Side-chain substitutions in a minibinder against the methyltransferase TrmY

The target is TrmY, an archaeal tRNA (pseudouridine(54)-N(1))-methyltransferase; the sequence used may represent a single domain. The site comprises its N-terminal strand and the neighbouring helices and loops. All structures and outcomes described here come from computation, and none has been measured.

Target sequence: MRNFVYFSSEARTSGNFNVSELMKAGRMDIVMHVIINSFFLSHSLRDDVKLHLIFYGAPDPPKHIEIQVKPETKLSKKDVPNLIKKILYKYREGKKTEVLPGCSIEKKSFLKVIGELAKENKKIFTLTWT

Starting binder, 68 residues: GNILIEFVNDPDAPKPYLRAVVFDTDPKARRRLIRQVREFAKKNNVDLEVISAASDEELDQALERLSQ

In silico complex, binder last:
């Protein structure tokens, strides 16, 4: 399992954005490129990748989204913007919410996510971002 | 700023290894972000590979390279 962590200081933290204007949602267009390159092969989806998206933009940072392809996953490139919008809309304070199989959202900081991944890989180190 | 990081789990590596794609179209912001990533790696005693991107085309190339 490969873990990719995307951090954006500007990506919006609510689903209240226009999918036709992704650049105005804190460069959510970049997030689309990250998702496409992480999961889309020529004619299949990768299932050996877990993507962590960590958004620090308005209105309610931080948000941590996990995405992983499961056997039941159906995803096309055209559906990706609406997937992110749906996941952000499903956030509930104080919960890690599984929106779809392999897709979850919670409030968690960048350093907390990286720290948990470092511990999970059995290489323990203290992470500081300053 | 925009950063994509991979934790490279290589059991033969002597210490943790990170690969980072740093993207910003503003060269000053991009240099500052690269400096921050390098300082982060130094403080945490991790090996680091940095790939910088200044355009959407360079970003796609860097992401493709990372996902290999």
């Amino acid at each position: 399992m490969r873990n990719f962590v995307y951090f954006s200081s500007e990506a919006r933290t609510s689903g209240n954005f226009n999918v036709s204007e992704l650049m105005k949602a804190g460069r959510m267009d970049i997030v689309m490129h990250v998702i496409i390159n992480s999961f889309f092969l020529s004619h299949s989806l990768r299932d050996d990748v877990k993507l962590h998206l960590i958004f620090y933009g308005a209105p309610d940072p931080p948000k941590h989204i996990e995405i992983q392809v499961k056997p039941e996953t159906k995803l096309s490139k055209k559906d990706v913007p609406n997937l992110i919008k749906k996941i952000l809309y499903k956030y509930r304070e104080g919960k890690k919410t599984e929106v779809l199989p392999g897709c979850s959202i919670e409030k968690k900081s960048f350093l907390k996510v990286i720290g948990e991944l470092a511990k999970e890989n059995k290489k323990i180190f203290t992470l500081t971002w300053t | 700023g925009n950063i994509l990081i991979e934790f490279v789990n290589d059991p033969d590596a002597p210490k943790p290894y990170l690969r980072a794609v740093v993207f910003d179209t503003d060269p000053k912001a991009r240099r500052r972000l690269i400096r921050q990533v390098r300082e982060f790696a130094k403080k945490n005693n991790v090996d680091l590979e940095v790939i910088s991107a200044a355009s959407d085309e360079e970003l796609d190339q860097a992401l493709e390279r990372l996902s290999q």

Initially, the binder's first strand pairs with the target strand, I3 and I5 forming backbone hydrogen bonds with target F7 and V5. The binder's first helix lies against target L127 to W129, and its second runs along target I30, H33, V34 and N37. Each candidate is made from, and compared with, the best design so far, called the reference. Residues belong to the binder unless marked as the target's.

1. D60F replaces an aspartate in the second helix that hydrogen-bonds to target H33. The variant is predicted to bind more tightly than the starting design and becomes the reference. F60 now rests against target H33, suggesting that an aromatic face suits this histidine better than a carboxylate does. Elsewhere, I3 gains side-chain contact with target F7.

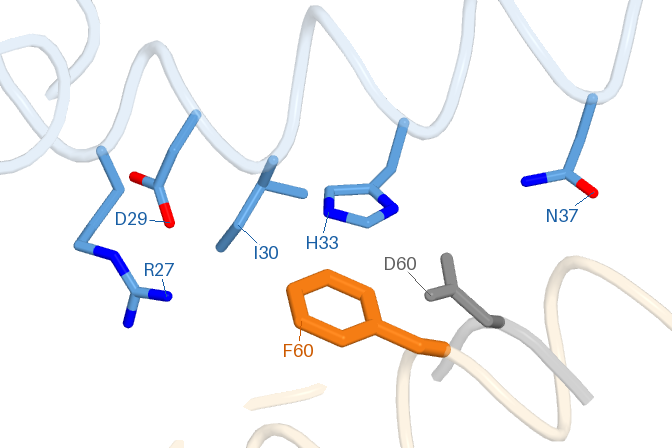
D60F beside target I30, H33 and N37, with the old side chain in gray, the new one in orange and target residues in blue. Only one of the repeated predictions is pictured each time, with dashes for its possible hydrogen bonds; the discussion ignores those that don't recur across predictions.

2. N2D, I3L and A13E are introduced together. In the first strand, N2 hydrogen-bonds to target Y6 and S8, and I3 pairs with target F7; loop residue A13 grazes target K123. Predicted affinity holds, and the reference is unchanged. D2 keeps the bond to target Y6 but not S8, L3 reproduces the isoleucine's contacts, and E13 finds no stable partner. The preserved strand pairing may explain the tolerance.

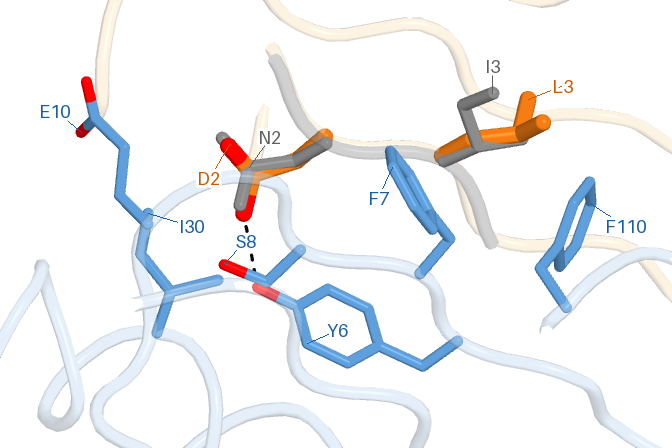
N2D and I3L with target Y6, F7, S8 and E10.

3. E6A shortens a first-strand glutamate that forms a salt bridge with target R2 and lies against target F4. Against the reference, it is predicted to lose heavily on binding and is dropped. The binder shifts, with A6 pairing to target V5 and L4 to target F7. The glutamate's side-chain contacts probably help hold the strands in register.

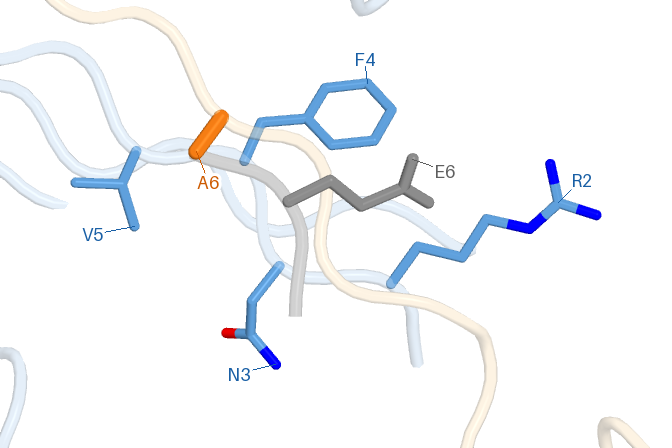
E6A with target R2, F4 and V5.

4. E6F, D56K and E64N alter the same glutamate and two second-helix residues: D56, salt-bridged to target R27 near target D29, and E64, which skims target N37. Predicted binding is far looser, so the reference stands. The complex cannot be modelled reliably, leaving the new contacts unknown. Removing the acidic partners of target R2 and R27 is a plausible cause, though no single substitution can be blamed.

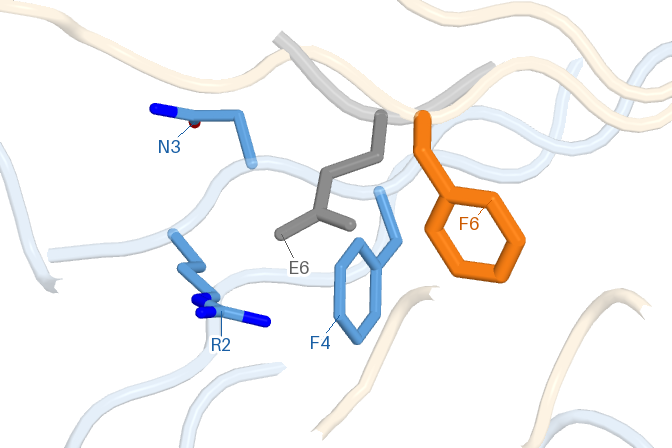
E6F with target R2, N3 and F4.

5. F60R exchanges the ring resting on target H33 for a long, cationic side chain. As a result, predicted affinity falls sharply, and F60 is retained. R60 makes no lasting contact with the target. A flexible, charged group is presumably a poor replacement for a ring covering this surface.

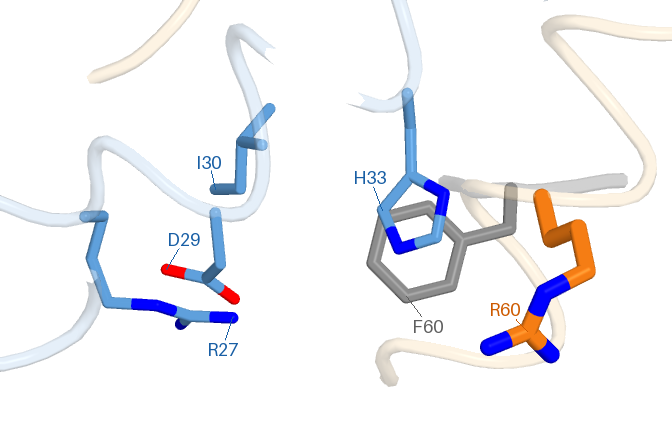
F60R with target R27, D29, I30 and H33.

6. F60S puts a small polar residue at the same position opposite target H33. Against the reference, it is expected to lose by a wide margin and is discarded. S60 scarcely reaches the histidine, and binder F7 loses its contacts with target N3 and V5. As with arginine, the missing nonpolar surface is the likely cost.

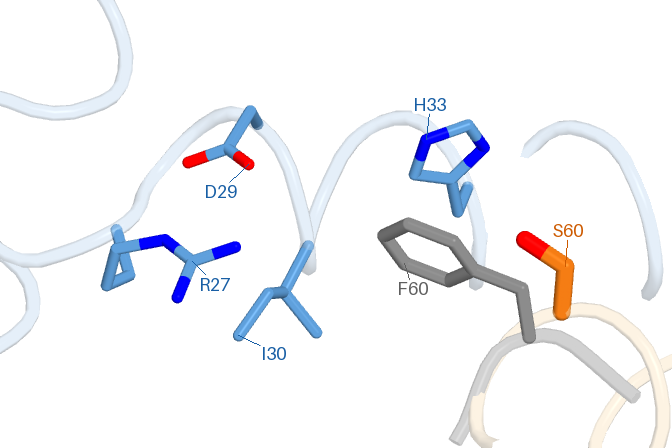
F60S with target I30 and H33.

7. E6Y places an aromatic ring where glutamate engages target R2 and F4. This candidate is predicted to bind more loosely than the reference and is not kept. Y6 still touches target F4, but the salt bridge disappears, as does the backbone pairing of G1 with target S9. Contact with target F4 alone appears insufficient, although it may explain why tyrosine fares less badly than alanine.

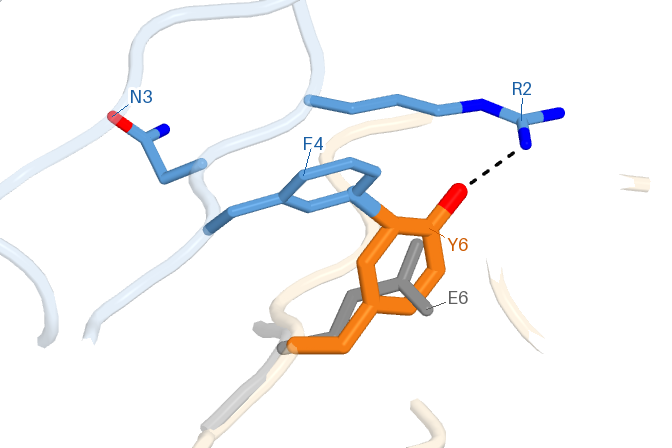
E6Y with target R2 and F4.

8. I5W enlarges a first-strand residue that pairs with target V5 and touches target F110. Computed affinity decreases as a result, and I5 stays. W5 preserves both interactions and adds side-chain contact with target V5, while binder F7 loses its own contact there. The indole may be crowding a useful neighbour.

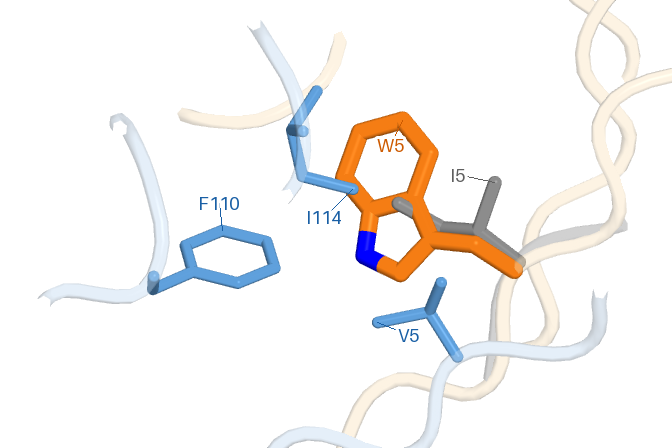
I5W among target V5, F110 and I114.

9. I3V trims the residue paired with target F7, and N44E changes a first-helix residue lying against target L127. The pair is predicted to win on binding and defines the new reference. V3 keeps the isoleucine's contacts, whereas E44 meets target A118 and forms a salt bridge and a backbone hydrogen bond with target K122. The charge pairing is the more evident explanation, but neither substitution is tested alone.

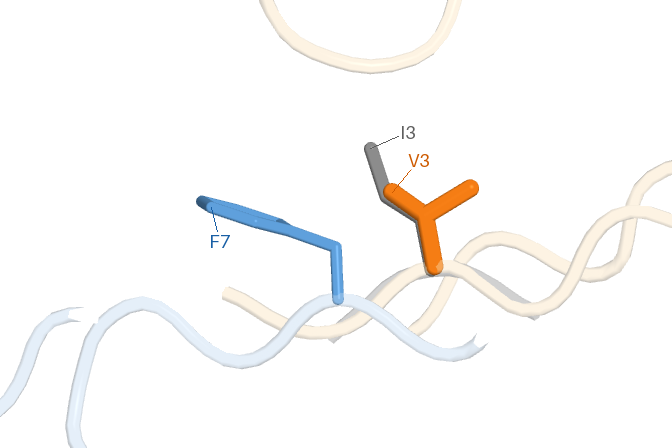
I3V beside target F7.

10. F60I replaces the ring, which now touches both target I30 and H33, with a branched aliphatic group. Modelled binding is looser than that of the reference, which is retained. I60 reaches target H33 but not target I30. The penalty is milder than those seen earlier for arginine and serine, consistent with a patch that rewards nonpolar contact and is best covered by a broad ring.

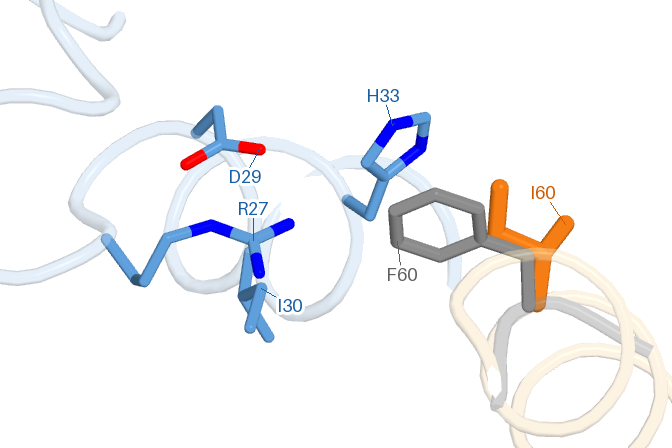
F60I with target I30 and H33.

11. G1P, N9S and D12E all fall in loops. G1 hydrogen-bonds through its backbone to target S9 and E10, N9 brushes target N121, I124 and F125, and D12 grazes target W129. With these substitutions predicted affinity decreases, and none is kept. P1 holds target S9 but loses target E10, S9 of the binder remains peripheral, and E12 has no stable contact. Proline's constrained backbone may contribute, although its effect is not isolated.

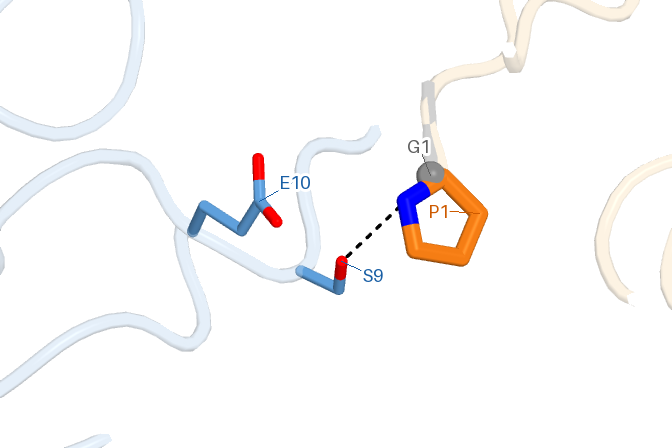
G1P with target S9 and E10.

12. G1F, E6D and D56N change the residue bonded to target S9 and E10 and the salt-bridge partners of target R2 and R27, respectively. Against the reference, the combination is predicted to lose heavily and is rejected. The binder moves: F1 lies against target F7 and S9, D6 retains target R2 and F4, and N56 only hydrogen-bonds to target R27. V3, L4 and F60 each lose a nonpolar contact, so a salt bridge at position 6 apparently cannot secure the interface by itself.

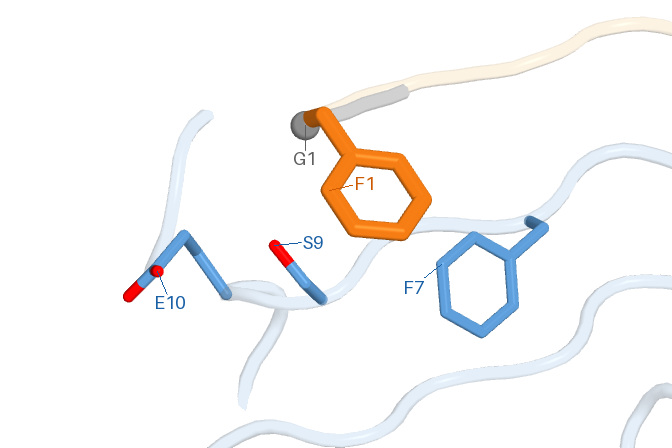
G1F with target F7, S9 and E10.

13. G1S and S67R modify opposite ends of the binder. G1 bonds to target S9 and E10, while S67 touches target N37 and makes backbone hydrogen bonds to target R2 and R46. The variant is predicted to bind less tightly, leaving the reference in place. R67 adds hydrogen bonds to the backbone of target N37 and F40, but S1 loses target E10 and F60 loses target I30. The added bonds seem not to offset these losses.

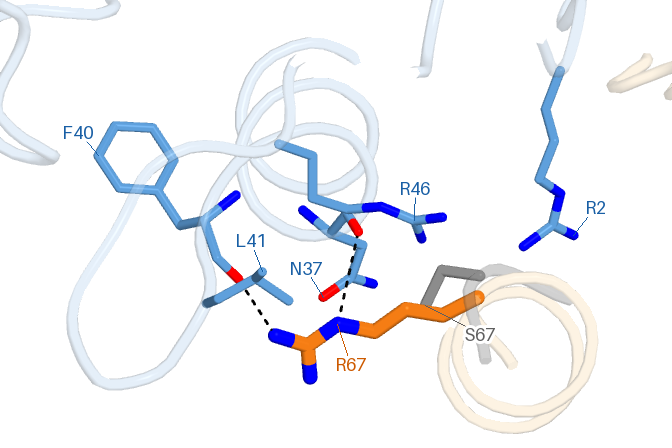
S67R with target R2, N37, F40 and R46.

14. K15Q and E64G affect a loop residue and a second-helix residue that only skim target F125 and N37, respectively. As a result of the pair, computed affinity decreases, and both are dropped. The new residues remain just as marginal, so their contacts do not explain the outcome. Glycine may destabilize the helix; elsewhere, F60 parts from target I30 and L4 from target F4.

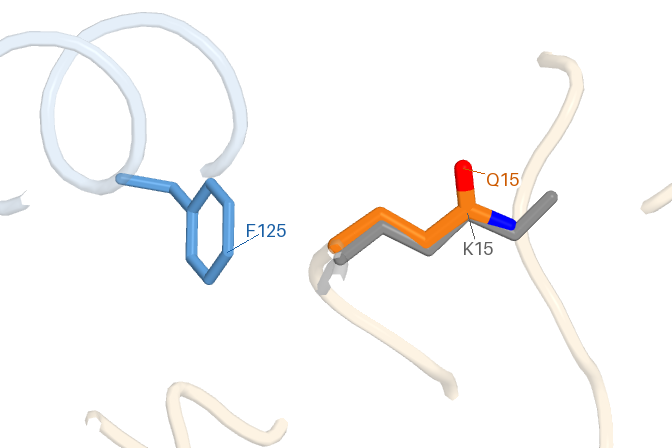
K15Q near target F125.

15. N2H replaces an asparagine that lies against target Y6 and hydrogen-bonds to it. Against the reference, it is predicted to win on binding and is carried forward. H2 keeps that hydrogen bond, adds one to target E10, and rests against target E10 and I30. The imidazole probably succeeds by combining polar atoms with a ring surface, which neither asparagine nor the earlier aspartate offers.

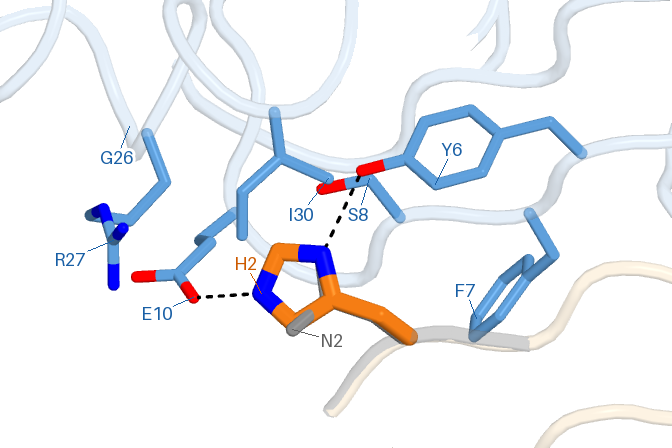
N2H with target Y6, E10 and I30.

16. F7L, L59F and L63K alter three hydrophobic residues. F7, in the first strand, sits among target V5, I114, L117, A118 and N121; L59 and L63, in the second helix, touch target I30 and V34, respectively. Predicted binding is much looser, and the reference stands. Of the ring's neighbours, L7 retains only target L117 and N121. F59 extends to target Y6 and V34, and K63 brings a charge beside target V34. An underfilled pocket and a poorly solvated lysine are both plausible causes.

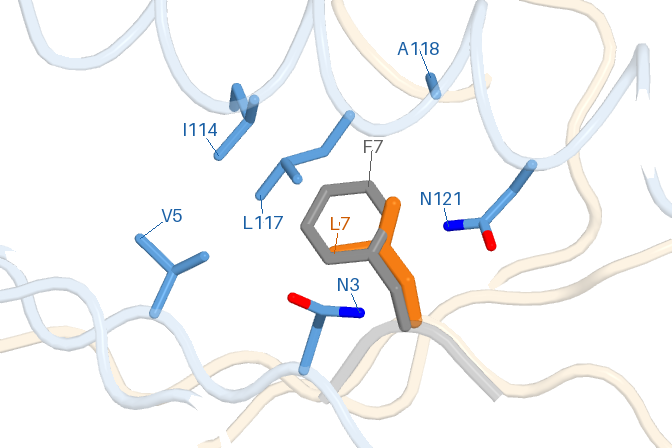
F7L among target V5, I114, L117, A118 and N121.

17. E6L, F40Y and Q68N replace the partner of target R2 and F4, a first-helix ring on target I114 and G115, and the terminal residue whose backbone bonds to target R2. Predicted affinity drops steeply as a result, and the candidate is discarded. The binder is displaced, with L6 pairing to target V5, Y40 moving to target F125, T126 and L127, and N68 disengaging. The strand slips much as it does with E6A, which points to loss of the glutamate as a contributor.

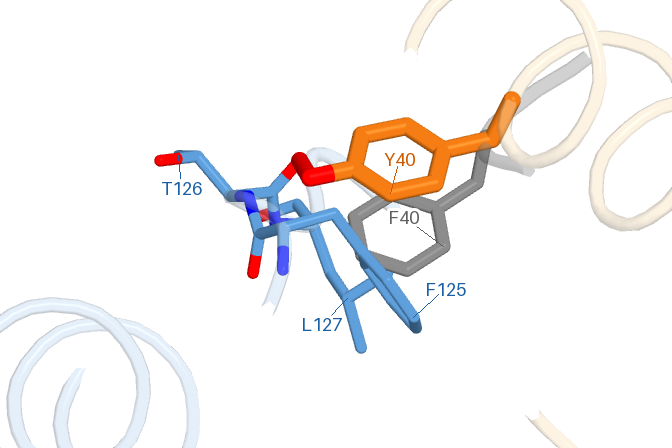
F40Y with target F125, T126 and L127, the old binder superimposed on the new pose.

18. K15R, Q36F and V46Y involve loop residues K15 and V46, which graze target F125 and K122, respectively, and first-helix Q36, which has no persistent contact. Against the reference, the combination is predicted to win on binding and is adopted. R15 stays peripheral, while F36 covers target F110, L111 and I114. Y46 lies along target A118 and K122, hydrogen-bonding to the backbone of target A118 and to target N121. Fuller coverage of this helix probably outweighs the loss of the I5 contact with target F110 and the V8 bond to target N121, although individual contributions are unresolved.

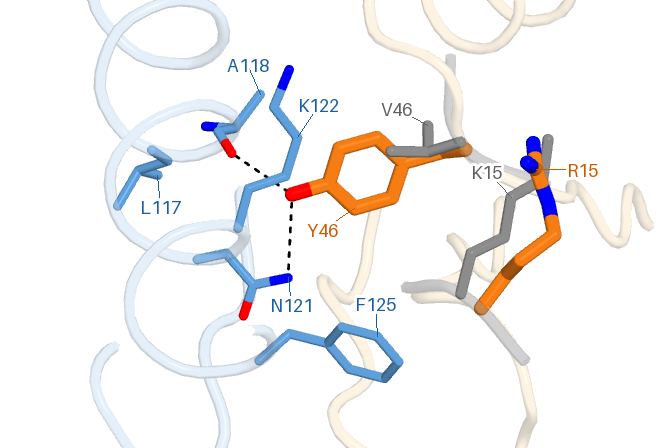
V46Y and K15R with target A118, N121, K122 and F125.

Candidate 18 is the best design overall, carrying N2H, I3V, K15R, Q36F, N44E, V46Y and D60F. It is predicted to bind far better than the starting design, and its interface is modelled with confidence.

Final sequence: GHVLIEFVNDPDAPRPYLRAVVFDTDPKARRRLIRFVREFAKKENYDLEVISAASDEELFQALERLSQ

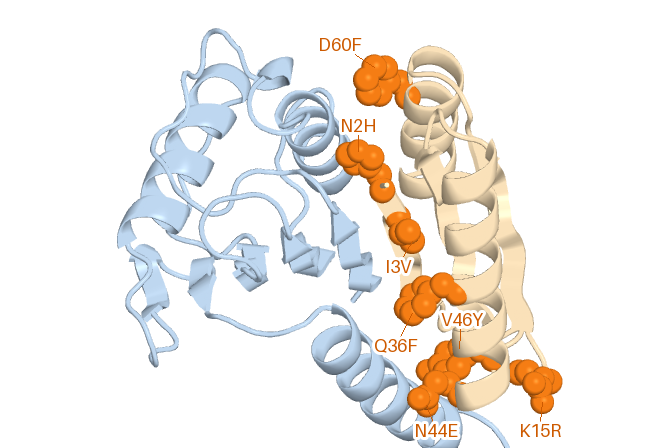
The final complex, with the target in pale blue, the binder in pale orange and side chains that differ from the start as orange spheres.

The predictions favor a binder whose first strand pairs with the target backbone from N3 to S9. Glutamate at position 6, engaging target R2 and F4, appears to anchor that pairing, and every candidate that replaces it fares worse. The strand is best served by histidine at position 2 for target Y6 and E10, aliphatic residues at positions 3 to 5, and phenylalanine at position 7 in the pocket between target V5 and L117.

On one flank, the favored design places phenylalanine at position 60 over target I30 and H33, leucines at 59 and 63, and aspartate at 56 opposite target R27. On the other, it covers the target surface from F110 to K122 with aromatic residues at 36, 40 and 46 and glutamate at 44. Apart from position 60, the support for these flanking choices comes from combined substitutions.

The predictions disfavor tryptophan at position 5, loss of the charge at 6, and small, charged or aliphatic replacements for the ring at 60. Less directly, they argue against replacing G1, shrinking F7, or placing lysine at 63 or glycine at 64. Added contacts appear to help only when the strand register and the main hydrophobic contacts survive.